Antibody Fv designs against a bacterial hemoglobin-like protein

Target, a bacterial hemoglobin-like protein (possibly one domain of it): MQTLYDQLGGEQKVRELADAFYDVMDTNERAKTIRALHPKNLDASREKFFMFLSGWLGGPPLYVNHFGHPRLRARHLPFPIGEKERDEWMLCMREAMNRVGLNDLVKAQLEGAFFRTADFMRNQG

Starting Fv: VH: EVKLVESGGGLVKPGGSLKLSCAASGFTFSDYYMSWIRQTPEKRLEWVATISSVPSLTYYPDSVKGRFTISKDNARNTLYLQMSSLRSGDTALYYCTRSRYRTVPFDVWGQGTTVTVSS VL: DVLMTQTPLSLPVSLGDQASISCRSSQSLEYYRSNNRLEWYLQKPGQSPKLLIYKGSNRYSGVPDRFSGSGSGTDFTLKISRVEAEDLGVYYCFQSLSYRYTFGSGTKLEIK

A model of the two together, with the target as the first chain:
């Protein structure tokens, strides 16, 4: 059975998705709240997100190999992550999936999983 | 001013080892991918190694994989290339270069340091 | 690996001529939103290479507007509208799509 990583198109497509995600965050006014939580230069964010997505989608576990277990919730505790930030995150991810041309079945599978992961990061009511 | 200065080149026998250094100044070194590109005597440009900004992912072509190691020291703003098991085909002028992550590749180059592998 | 084929290998010109250099890749260099991962470099005699064009058509800072890049997918062209003496040297195309980076073999622009 193919992994989602393979179904998306492997390393190149996952990198495209990570890049498109941050391009949307950097340019869309409706994502300015979560953009403000990121450094001025997004290159490290792009790289880390690609590494995380690779393993999360069933590809090479790049993030774990370099950083250890992601501990996503613990890493986000210093930042105010509420429903607004979750929804802005999902807006960026939905648009990124459209820009990289994922088919509708793959988008539907990923949207639910991404929402659950993004919602897990909330630490504000 | 953005500047890259390579050093450590020289004459070495086949099978030998050599470590190249590249001193960087004028920019935030830890924000950039760094690469070694070499130019052969025939003037072909060949990519040798790349190291990511954060964290350090490393990439090599098959021709040097297992023999060369790229590394960087962010505290000293220095890029390194450790070369071992050198062959005559490794004779080249070795350039240090920087890249903006997947947007502007190799926008600044040093002047290069020459490695000659000869009996 | 992505093979990069440049033509011609040598291009003799007179000053003031238009020059055109072709680069073909063995696979498409298109990245999302028509972002072509193709660069052009110039190496003048005795100097290190310098970036001219990135993403197929964007001039790097300080590059004169007589240089233009065009093309997409697998076929790319660098044009110089009026060759000046400072433009002489070797032009290389390069693909940045894959981290297994590859260069074309070079095109030497030289005076007739």
């Amino acid at each position: 059975m193919q992994t989602l990583y393979d179904q998306l198109g492997g390393e190149q497509k996952v990198r495209e998705l990570a890049d498109a995600f941050y391009d949307v965050m950097d340019t869309n006014e409706r994502a300015k709240t979560i953009r403000a939580l990121h450094p001025k230069n997004l290159d490290a964010s792009r790289e880390k997100f690609f590494m995380f997505l690779s393993g999360w989608l069933g590809g090479p576990p790049l993030y774990v190999n370099h950083f250890g277990h992601p501990r996503l919730r613990a890493r986000h505790l210093p930042f105010p992550i509420g429903e607004k930030e979750r929804d802005e995150w999902m807006l960026c991810m939905r648009e990124a999936m459209n820009r990289v041309g994922l088919n509708d079945l793959v988008k539907a599978q990923l949207e639910g999983a991404f929402f659950r992961t993004a919602d897990f990061m909330r630490n504000q009511g | 001013e953005v500047k890259l200065v390579e050093s450590g080149g020289g004459l070495v026998k086949p099978g030998g080892s050599l470590k190249l250094s590249c001193a960087a100044s004028g920019f935030t070194f830890s924000d950039y991918y760094m690469s070694w590109i070499r130019q052969t005597p025939e003037k072909r440009l060949e990519w040798v190694a790349t190291i990511s900004s954060v964290p350090s992912l490393t990439y090599y072509p098959d021709s040097v994989k297992g023999r060369f190691t790229i590394s960087k020291d962010n505290a000293r703003n220095t890029l390194y290339l450790q070369m071992s098991s050198l062959r005559s085909g490794d004779t080249a002028l070795y350039y240090c270069t920087r890249s903006r992550y997947r947007t502007v590749p190799f926008d600044v180059w040093g002047q290069g340091t020459t490695v000659t592998v000869s009996s | 690996d992505v093979l990069m084929t440049q033509t011609p290998l040598s291009l003799p010109v007179s000053l003031g001529d238009q020059a055109s250099i072709s680069c073909r890749s063995s696979q498409s260099l298109e990245y999302y939103r028509s972002n072509n991962r193709l660069e052009w470099y110039l190496q003048k005699p005795g100097q290190s290479p310098k970036l001219l064009i990135y993403k197929g058509s964007n001039r790097y800072s300080g590059v004169p507007d007589r240089f233009s890049g065009s093309g997409s997918g697998t076929d790319f062209t660098l044009k110089i509208s009026r060759v000046e003496a400072e433009d002489l040297g070797v032009y290389y195309c390069f693909q940045s799509l894959s981290y297994r980076y590859t260069f074309g073999s070079g095109t030497k622009l030289e005076i007739k």

The site was mostly helical and highly charged, with acidic Glu16, Asp19, Asp23, Asp43 and Glu47 alongside basic Arg15, Arg46, Lys48 and Arg99. The heavy-chain loops initially covered the stretch from Asn41 to Glu47 and reached His66, while the light chain lay along the helix bearing Arg15 and Asp19. All structures and effects here came from computer prediction, and none was confirmed by experiment.

H: and L: mark the antibody's heavy and light chains, each numbered sequentially, and unprefixed residues belong to the target. The reference is the best design up to that point, beginning with the starting Fv.

1. In the H:Y101L, L:Y31T, L:Y99R design, predicted recognition of the target was far poorer than in the reference. H:Tyr101 had rested against Asp43, Arg46 and Glu47. L:Tyr31 had hydrogen-bonded to Asp19 and the backbone of Arg15 and Glu16, and L:Tyr99 to Arg15. The new complex could not be placed reliably. Losing these broad, hydrogen-bonding rings together plausibly removed too much support.

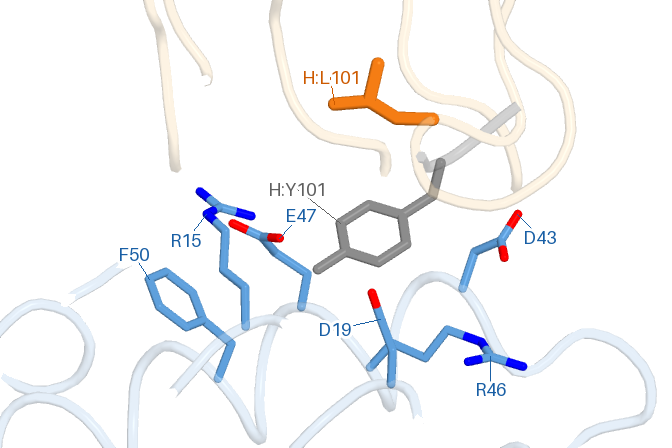
H:Y101L near Asp43, Arg46 and Glu47, with the old side chain gray, the new one orange and target residues blue. Only one of the repeated predictions is pictured each time, with dashes for its possible hydrogen bonds; a bond that most other predictions lack is treated as absent in the text.

2. Judged against the reference, the modelled hold of the H:P55Q, H:Y59E design was much looser. H:Pro55 had only grazed His66, whereas H:Tyr59 had hydrogen-bonded to Arg15. No dependable binding geometry emerged. Glutamate might seem a natural partner for Arg15, but it is shorter than tyrosine and may have been repelled by nearby Glu47.

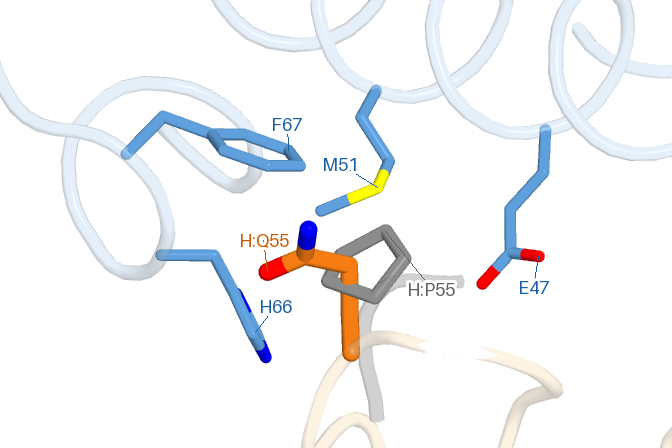
H:P55Q overlaid on the earlier pose, near Glu47, Met51, His66 and Phe67.

3. Predicted engagement of the target by the H:Y33F, H:Y59T, H:R102K design waned. H:Tyr33 had leaned on Glu47, H:Tyr59 had bonded to Arg15, and H:Arg102 had formed a salt bridge with Asp19. The new arrangement was too uncertain to read. Lysine keeps the charge but lacks arginine's flat, multi-donor tip, and the other edits removed a hydroxyl and a ring, so any could have contributed.

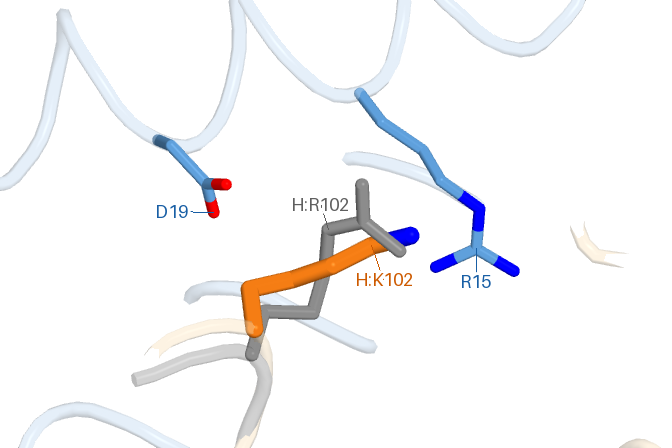
H:R102K beside Arg15 and Asp19.

4. For H:P55Q, H:S56W and L:Y99R, essentially no effect on affinity was expected. H:Gln55 stayed clear of the target, H:Trp56 exchanged a backbone hydrogen bond to His66 for packing against Phe67, and L:Arg99 traded Arg15 for a salt bridge with Glu11. Meanwhile, the bridges from H:Arg100 to Asp43 and H:Arg102 to Asp19 disappeared. Gains and losses apparently cancelled, and the reference stayed. That H:P55Q and L:Y99R were tolerated here cast suspicion on their companion edits in designs 1 and 2.

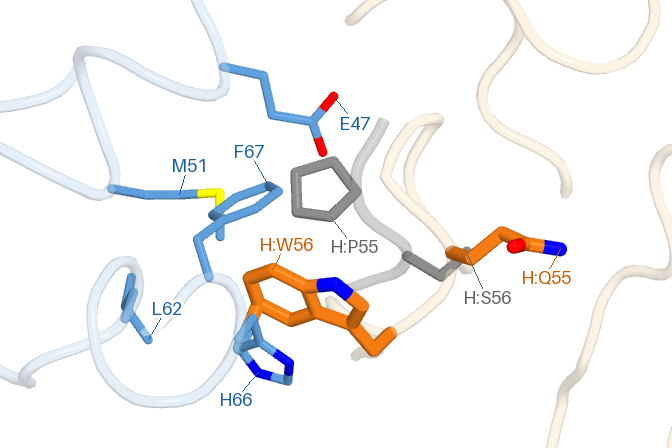
H:S56W and H:P55Q near Met51, Leu62, His66 and Phe67.

5. With H:Y33R and H:V54D, the Fv was predicted to bind better. H:Val54 had offered only a backbone hydrogen bond to Glu47, whereas H:Asp54 formed a salt bridge with Lys48. H:Arg33 gave up the tyrosine's packing on Glu47 without settling on a partner. H:Leu57 also reached Phe67, while H:Tyr59 let go of Arg15 and H:Arg100 lost its bridge to Asp43. Pairing an acid with Lys48 was a plausible source of the gain, though untested alone. Both edits were carried forward.

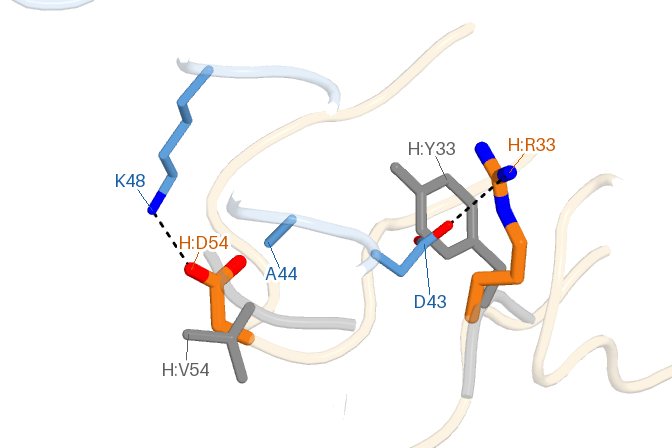
H:V54D and H:Y33R near Asp43, Ala44 and Lys48, with the old binder overlaid on the new pose.

6. Computed recognition by the H:D54S, L:Y31A, L:L97W design fell far below that of the reference. The edits removed the charge that paired with Lys48, stripped the L:Tyr31 ring from the Arg15 to Asp19 stretch, and put a bulky indole where L:Leu97 had touched Gln12. With no trustworthy placement to inspect, the damage could not be apportioned.

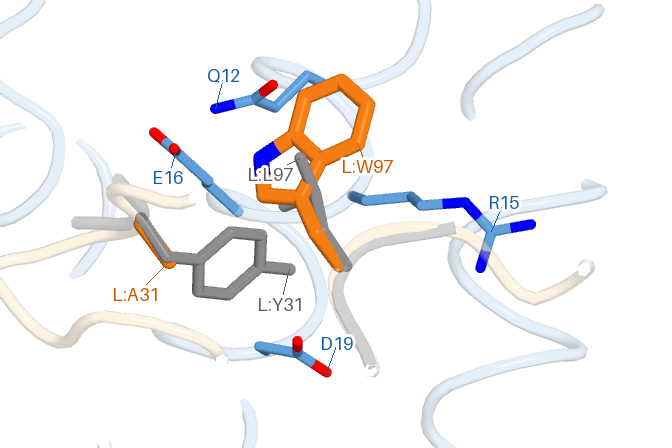
L:Y31A and L:L97W overlaid on the earlier pose, near Gln12, Arg15, Glu16 and Asp19.

7. Against the reference, the predicted grip of the H:L57H, H:R100S design was much looser. H:Leu57 had nestled among Glu47, Met51, His66 and Phe67, but histidine retained only His66, now with a hydrogen bond. Position H:100 was marginal to the interface both before and after. H:Tyr101 gained hydrogen bonds to Arg15 and Asp43, yet these apparently could not compensate. The partly greasy patch around Met51 and Phe67 probably suited an aliphatic side chain better than a polar ring.

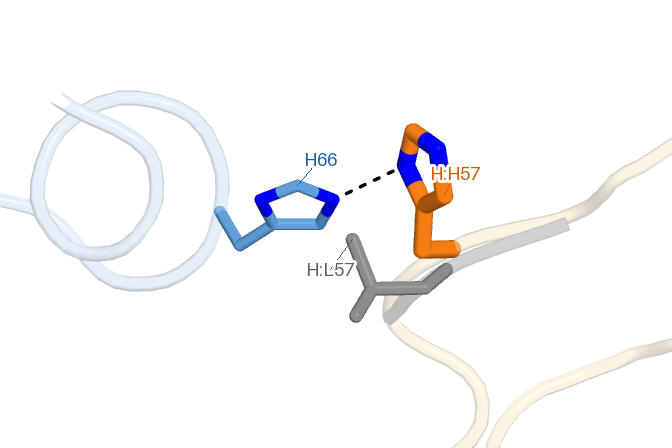
H:L57H beside His66, with the old binder overlaid on the new pose.

8. Modelled engagement by the H:L57I, H:Y101K, L:R33N design intensified. Isoleucine kept the packing on Glu47, Met51 and Phe67 and exchanged His66 for Lys48, while H:Thr58 picked up His66 through a backbone hydrogen bond. H:Tyr101 had no lasting contact in the reference, and lysine brought a positive charge just within reach of Asp43. L:Arg33 had pressed against the like-charged Arg99, from which asparagine withdrew. Preserved packing and less repulsion could both have helped. This became the reference.

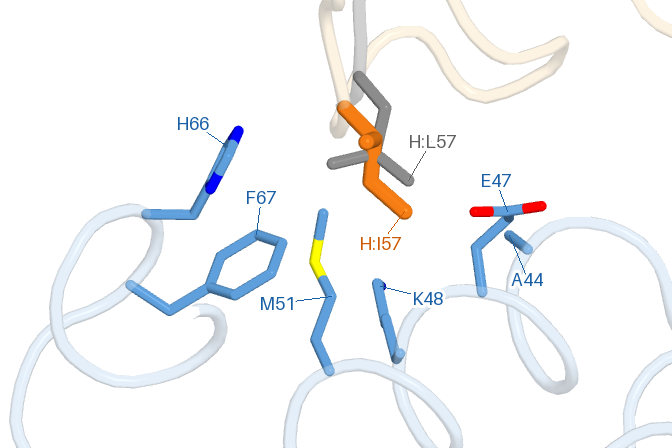
H:L57I among Glu47, Lys48, Met51, His66 and Phe67.

9. The expected effect of H:S52L, H:Y59K and L:E30R on affinity was beneficial. H:Ser52 had no stable partner in the reference, whereas leucine packed against Glu47. H:Lys59 replaced the tyrosine's hydrogen bond to Glu47 with a salt bridge, despite lying near Arg15. L:Arg30 simply kept a backbone hydrogen bond to Gln12. Elsewhere, H:Arg33 gave up a bridge it had acquired to Glu47 and paired with Asp43, and H:Ile57 lost Met51. Glu47 now had both nonpolar cover and a lysine countercharge, a likely advantage. All three edits were kept.

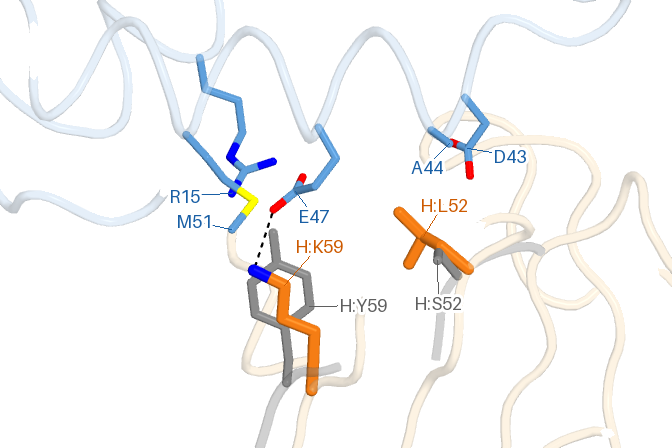
H:Y59K and H:S52L near Arg15, Asp43 and Glu47.

10. Given H:R33Y and H:I57Y, the Fv was predicted to bind far worse. H:Tyr33 merely rested on Asp43, where arginine had made a salt bridge. H:Tyr57 reached Ala44 and Met51 but left Lys48, and H:Asp54 lost its bridge to that lysine. The backbone hydrogen bond from H:Asp31 to Asn41 also vanished. The larger ring may have shifted CDR-H2, and extra packing seemed a poor trade for the charge pairs.

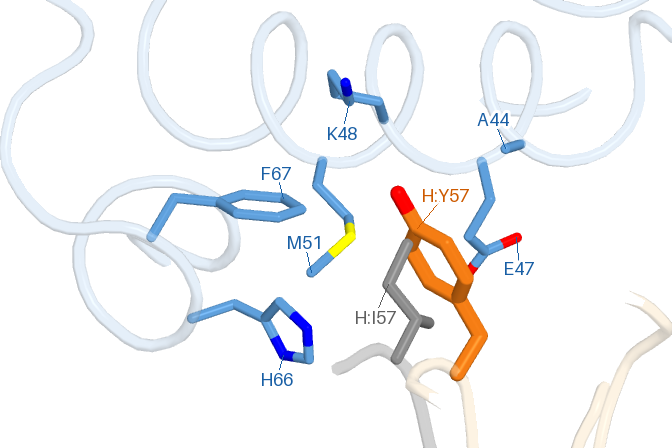
H:I57Y among Ala44, Glu47, Lys48, Met51 and Phe67.

11. In the H:V104S, H:F106L, L:Y60F design, predicted recognition improved over the reference. None of these positions, in CDR-H3 and CDR-L2, touched the target consistently before or after. H:Lys101 moved near the like-charged Arg46 and L:Tyr31 lost its packing on Gln12, so the contacts did not explain the gain. An indirect effect on loop shape was possible. The design became the reference.

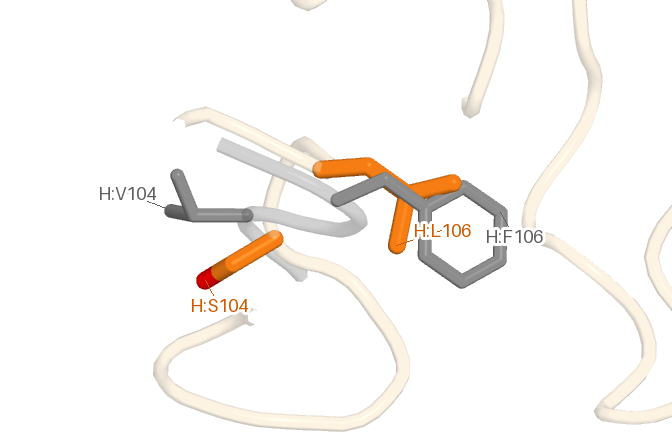
H:V104S and H:F106L, with no target residue close enough to be drawn.

12. Relative to the reference, the computed hold of the H:L52F, H:K59Y, H:K101Y design was far looser. H:Phe52 spread from Glu47 onto Asp43, H:Tyr59 returned to a hydrogen bond with Glu47 in place of the salt bridge, and H:Tyr101 lay against Asn41, Leu42 and Asp43. H:Ser56 lost its backbone bond to His66. The rings added contact, but removing positive charges beside Asp43 and Glu47 probably cost more.

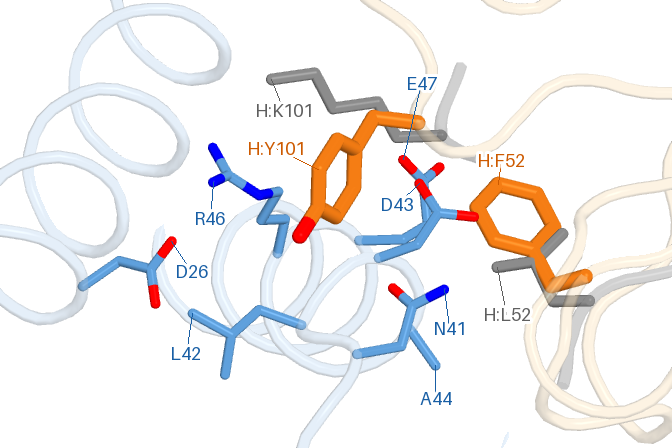
H:K101Y and H:L52F near Asn41, Leu42, Asp43 and Glu47.

13. Predicted engagement by the H:R33K, H:L52F, H:S56T design waned sharply. H:Lys33 only brushed Asn41 and Asp43, failing to reproduce the arginine's salt bridge. H:Phe52 again extended onto Asp43, while H:Thr56 preserved the backbone bond to His66. H:Lys101 and H:Arg102 also lost contact with Asp43. Lysine's shorter reach, crowding by phenylalanine, or both may have disrupted the interactions around that aspartate.

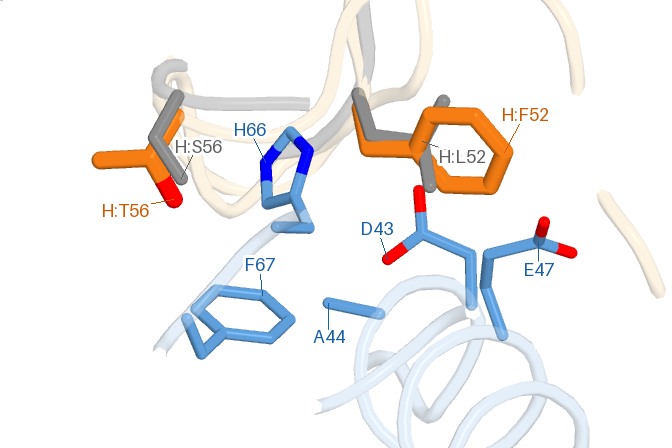
H:L52F and H:S56T near Asp43, Glu47, His66 and Phe67.

14. For H:R33Y, H:L52F and H:K101Y, the expected effect on affinity was strongly detrimental. H:Tyr33 hydrogen-bonded to Asp43 instead of forming a salt bridge, H:Phe52 stayed on Glu47, and H:Tyr101 packed against Asn41 and Asp43. H:Ile57 lost Phe67, and H:Asp31 lost Asn41. Neutral rings seemed poor substitutes for cations around Asp43. H:L52F was common to this and the previous two setbacks, but was never tested alone.

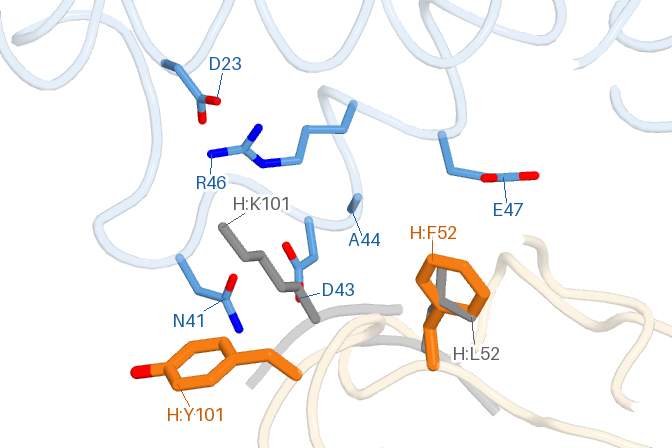
H:K101Y and H:L52F near Asn41, Asp43, Arg46 and Glu47.

15. With H:D31E, L:Y31R and L:Y99R, binding was predicted to be much worse. H:Glu31 kept the backbone bond to Asn41, and position L:99 remained peripheral. L:Arg31 gained a salt bridge with Asp19 but sacrificed the tyrosine's packing on Glu16 and Asp19 and its hydrogen bonds to the helix backbone. That looked like the costliest exchange, consistent with designs 1 and 6, which also replaced this tyrosine.

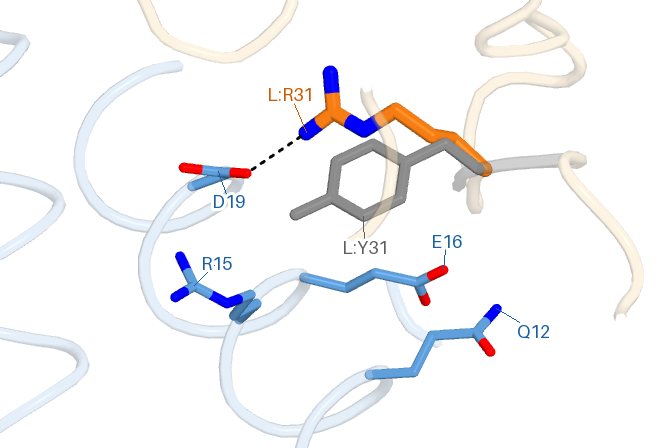
L:Y31R beside Gln12, Arg15, Glu16 and Asp19.

Design 11 was the best overall, with a confidently modelled interface and predicted binding far better than the start. It carried H:Y33R, H:S52L, H:V54D, H:L57I, H:Y59K, H:Y101K, H:V104S, H:F106L, L:E30R, L:R33N and L:Y60F.

Final Fv: VH: EVKLVESGGGLVKPGGSLKLSCAASGFTFSDYRMSWIRQTPEKRLEWVATILSDPSITKYPDSVKGRFTISKDNARNTLYLQMSSLRSGDTALYYCTRSRKRTSPLDVWGQGTTVTVSS VL: DVLMTQTPLSLPVSLGDQASISCRSSQSLRYYNSNNRLEWYLQKPGQSPKLLIYKGSNRFSGVPDRFSGSGSGTDFTLKISRVEAEDLGVYYCFQSLSYRYTFGSGTKLEIK

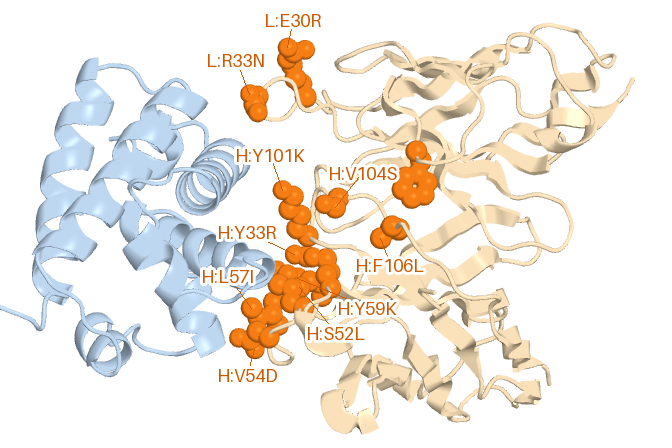
The whole final complex, with the target pale blue, the binder pale orange and side chains that differ from the start as orange spheres.

Because edits always came in groups, the preferences at single positions remained inferences. On the heavy chain, the predictions favored matched charges: H:Arg33 and H:Lys101 at Asp43, H:Lys59 at Glu47, H:Asp54 at Lys48 and H:Arg102 at Asp19. Between them, they favored moderately sized aliphatic side chains, with H:Leu52 against Glu47 and H:Ile57 against Glu47, Lys48 and Phe67. Backbone hydrogen bonds to Asn41 and His66 rounded out this side.

On the light chain, the favored designs kept L:Tyr31 for its combined packing and hydrogen bonding from Arg15 to Asp19. The never-edited L:Tyr32 lay beside it, covering Ala20 and Val100 and bonding to Asp23, and a neutral residue at L:33 avoided a like-charge encounter with Arg99. The predictions argued against replacing L:Tyr31, even with a salt-bridging arginine, against rings at H:52 or H:57, and against trading the cations around Asp43 and Glu47 for tyrosines, even where that added contact.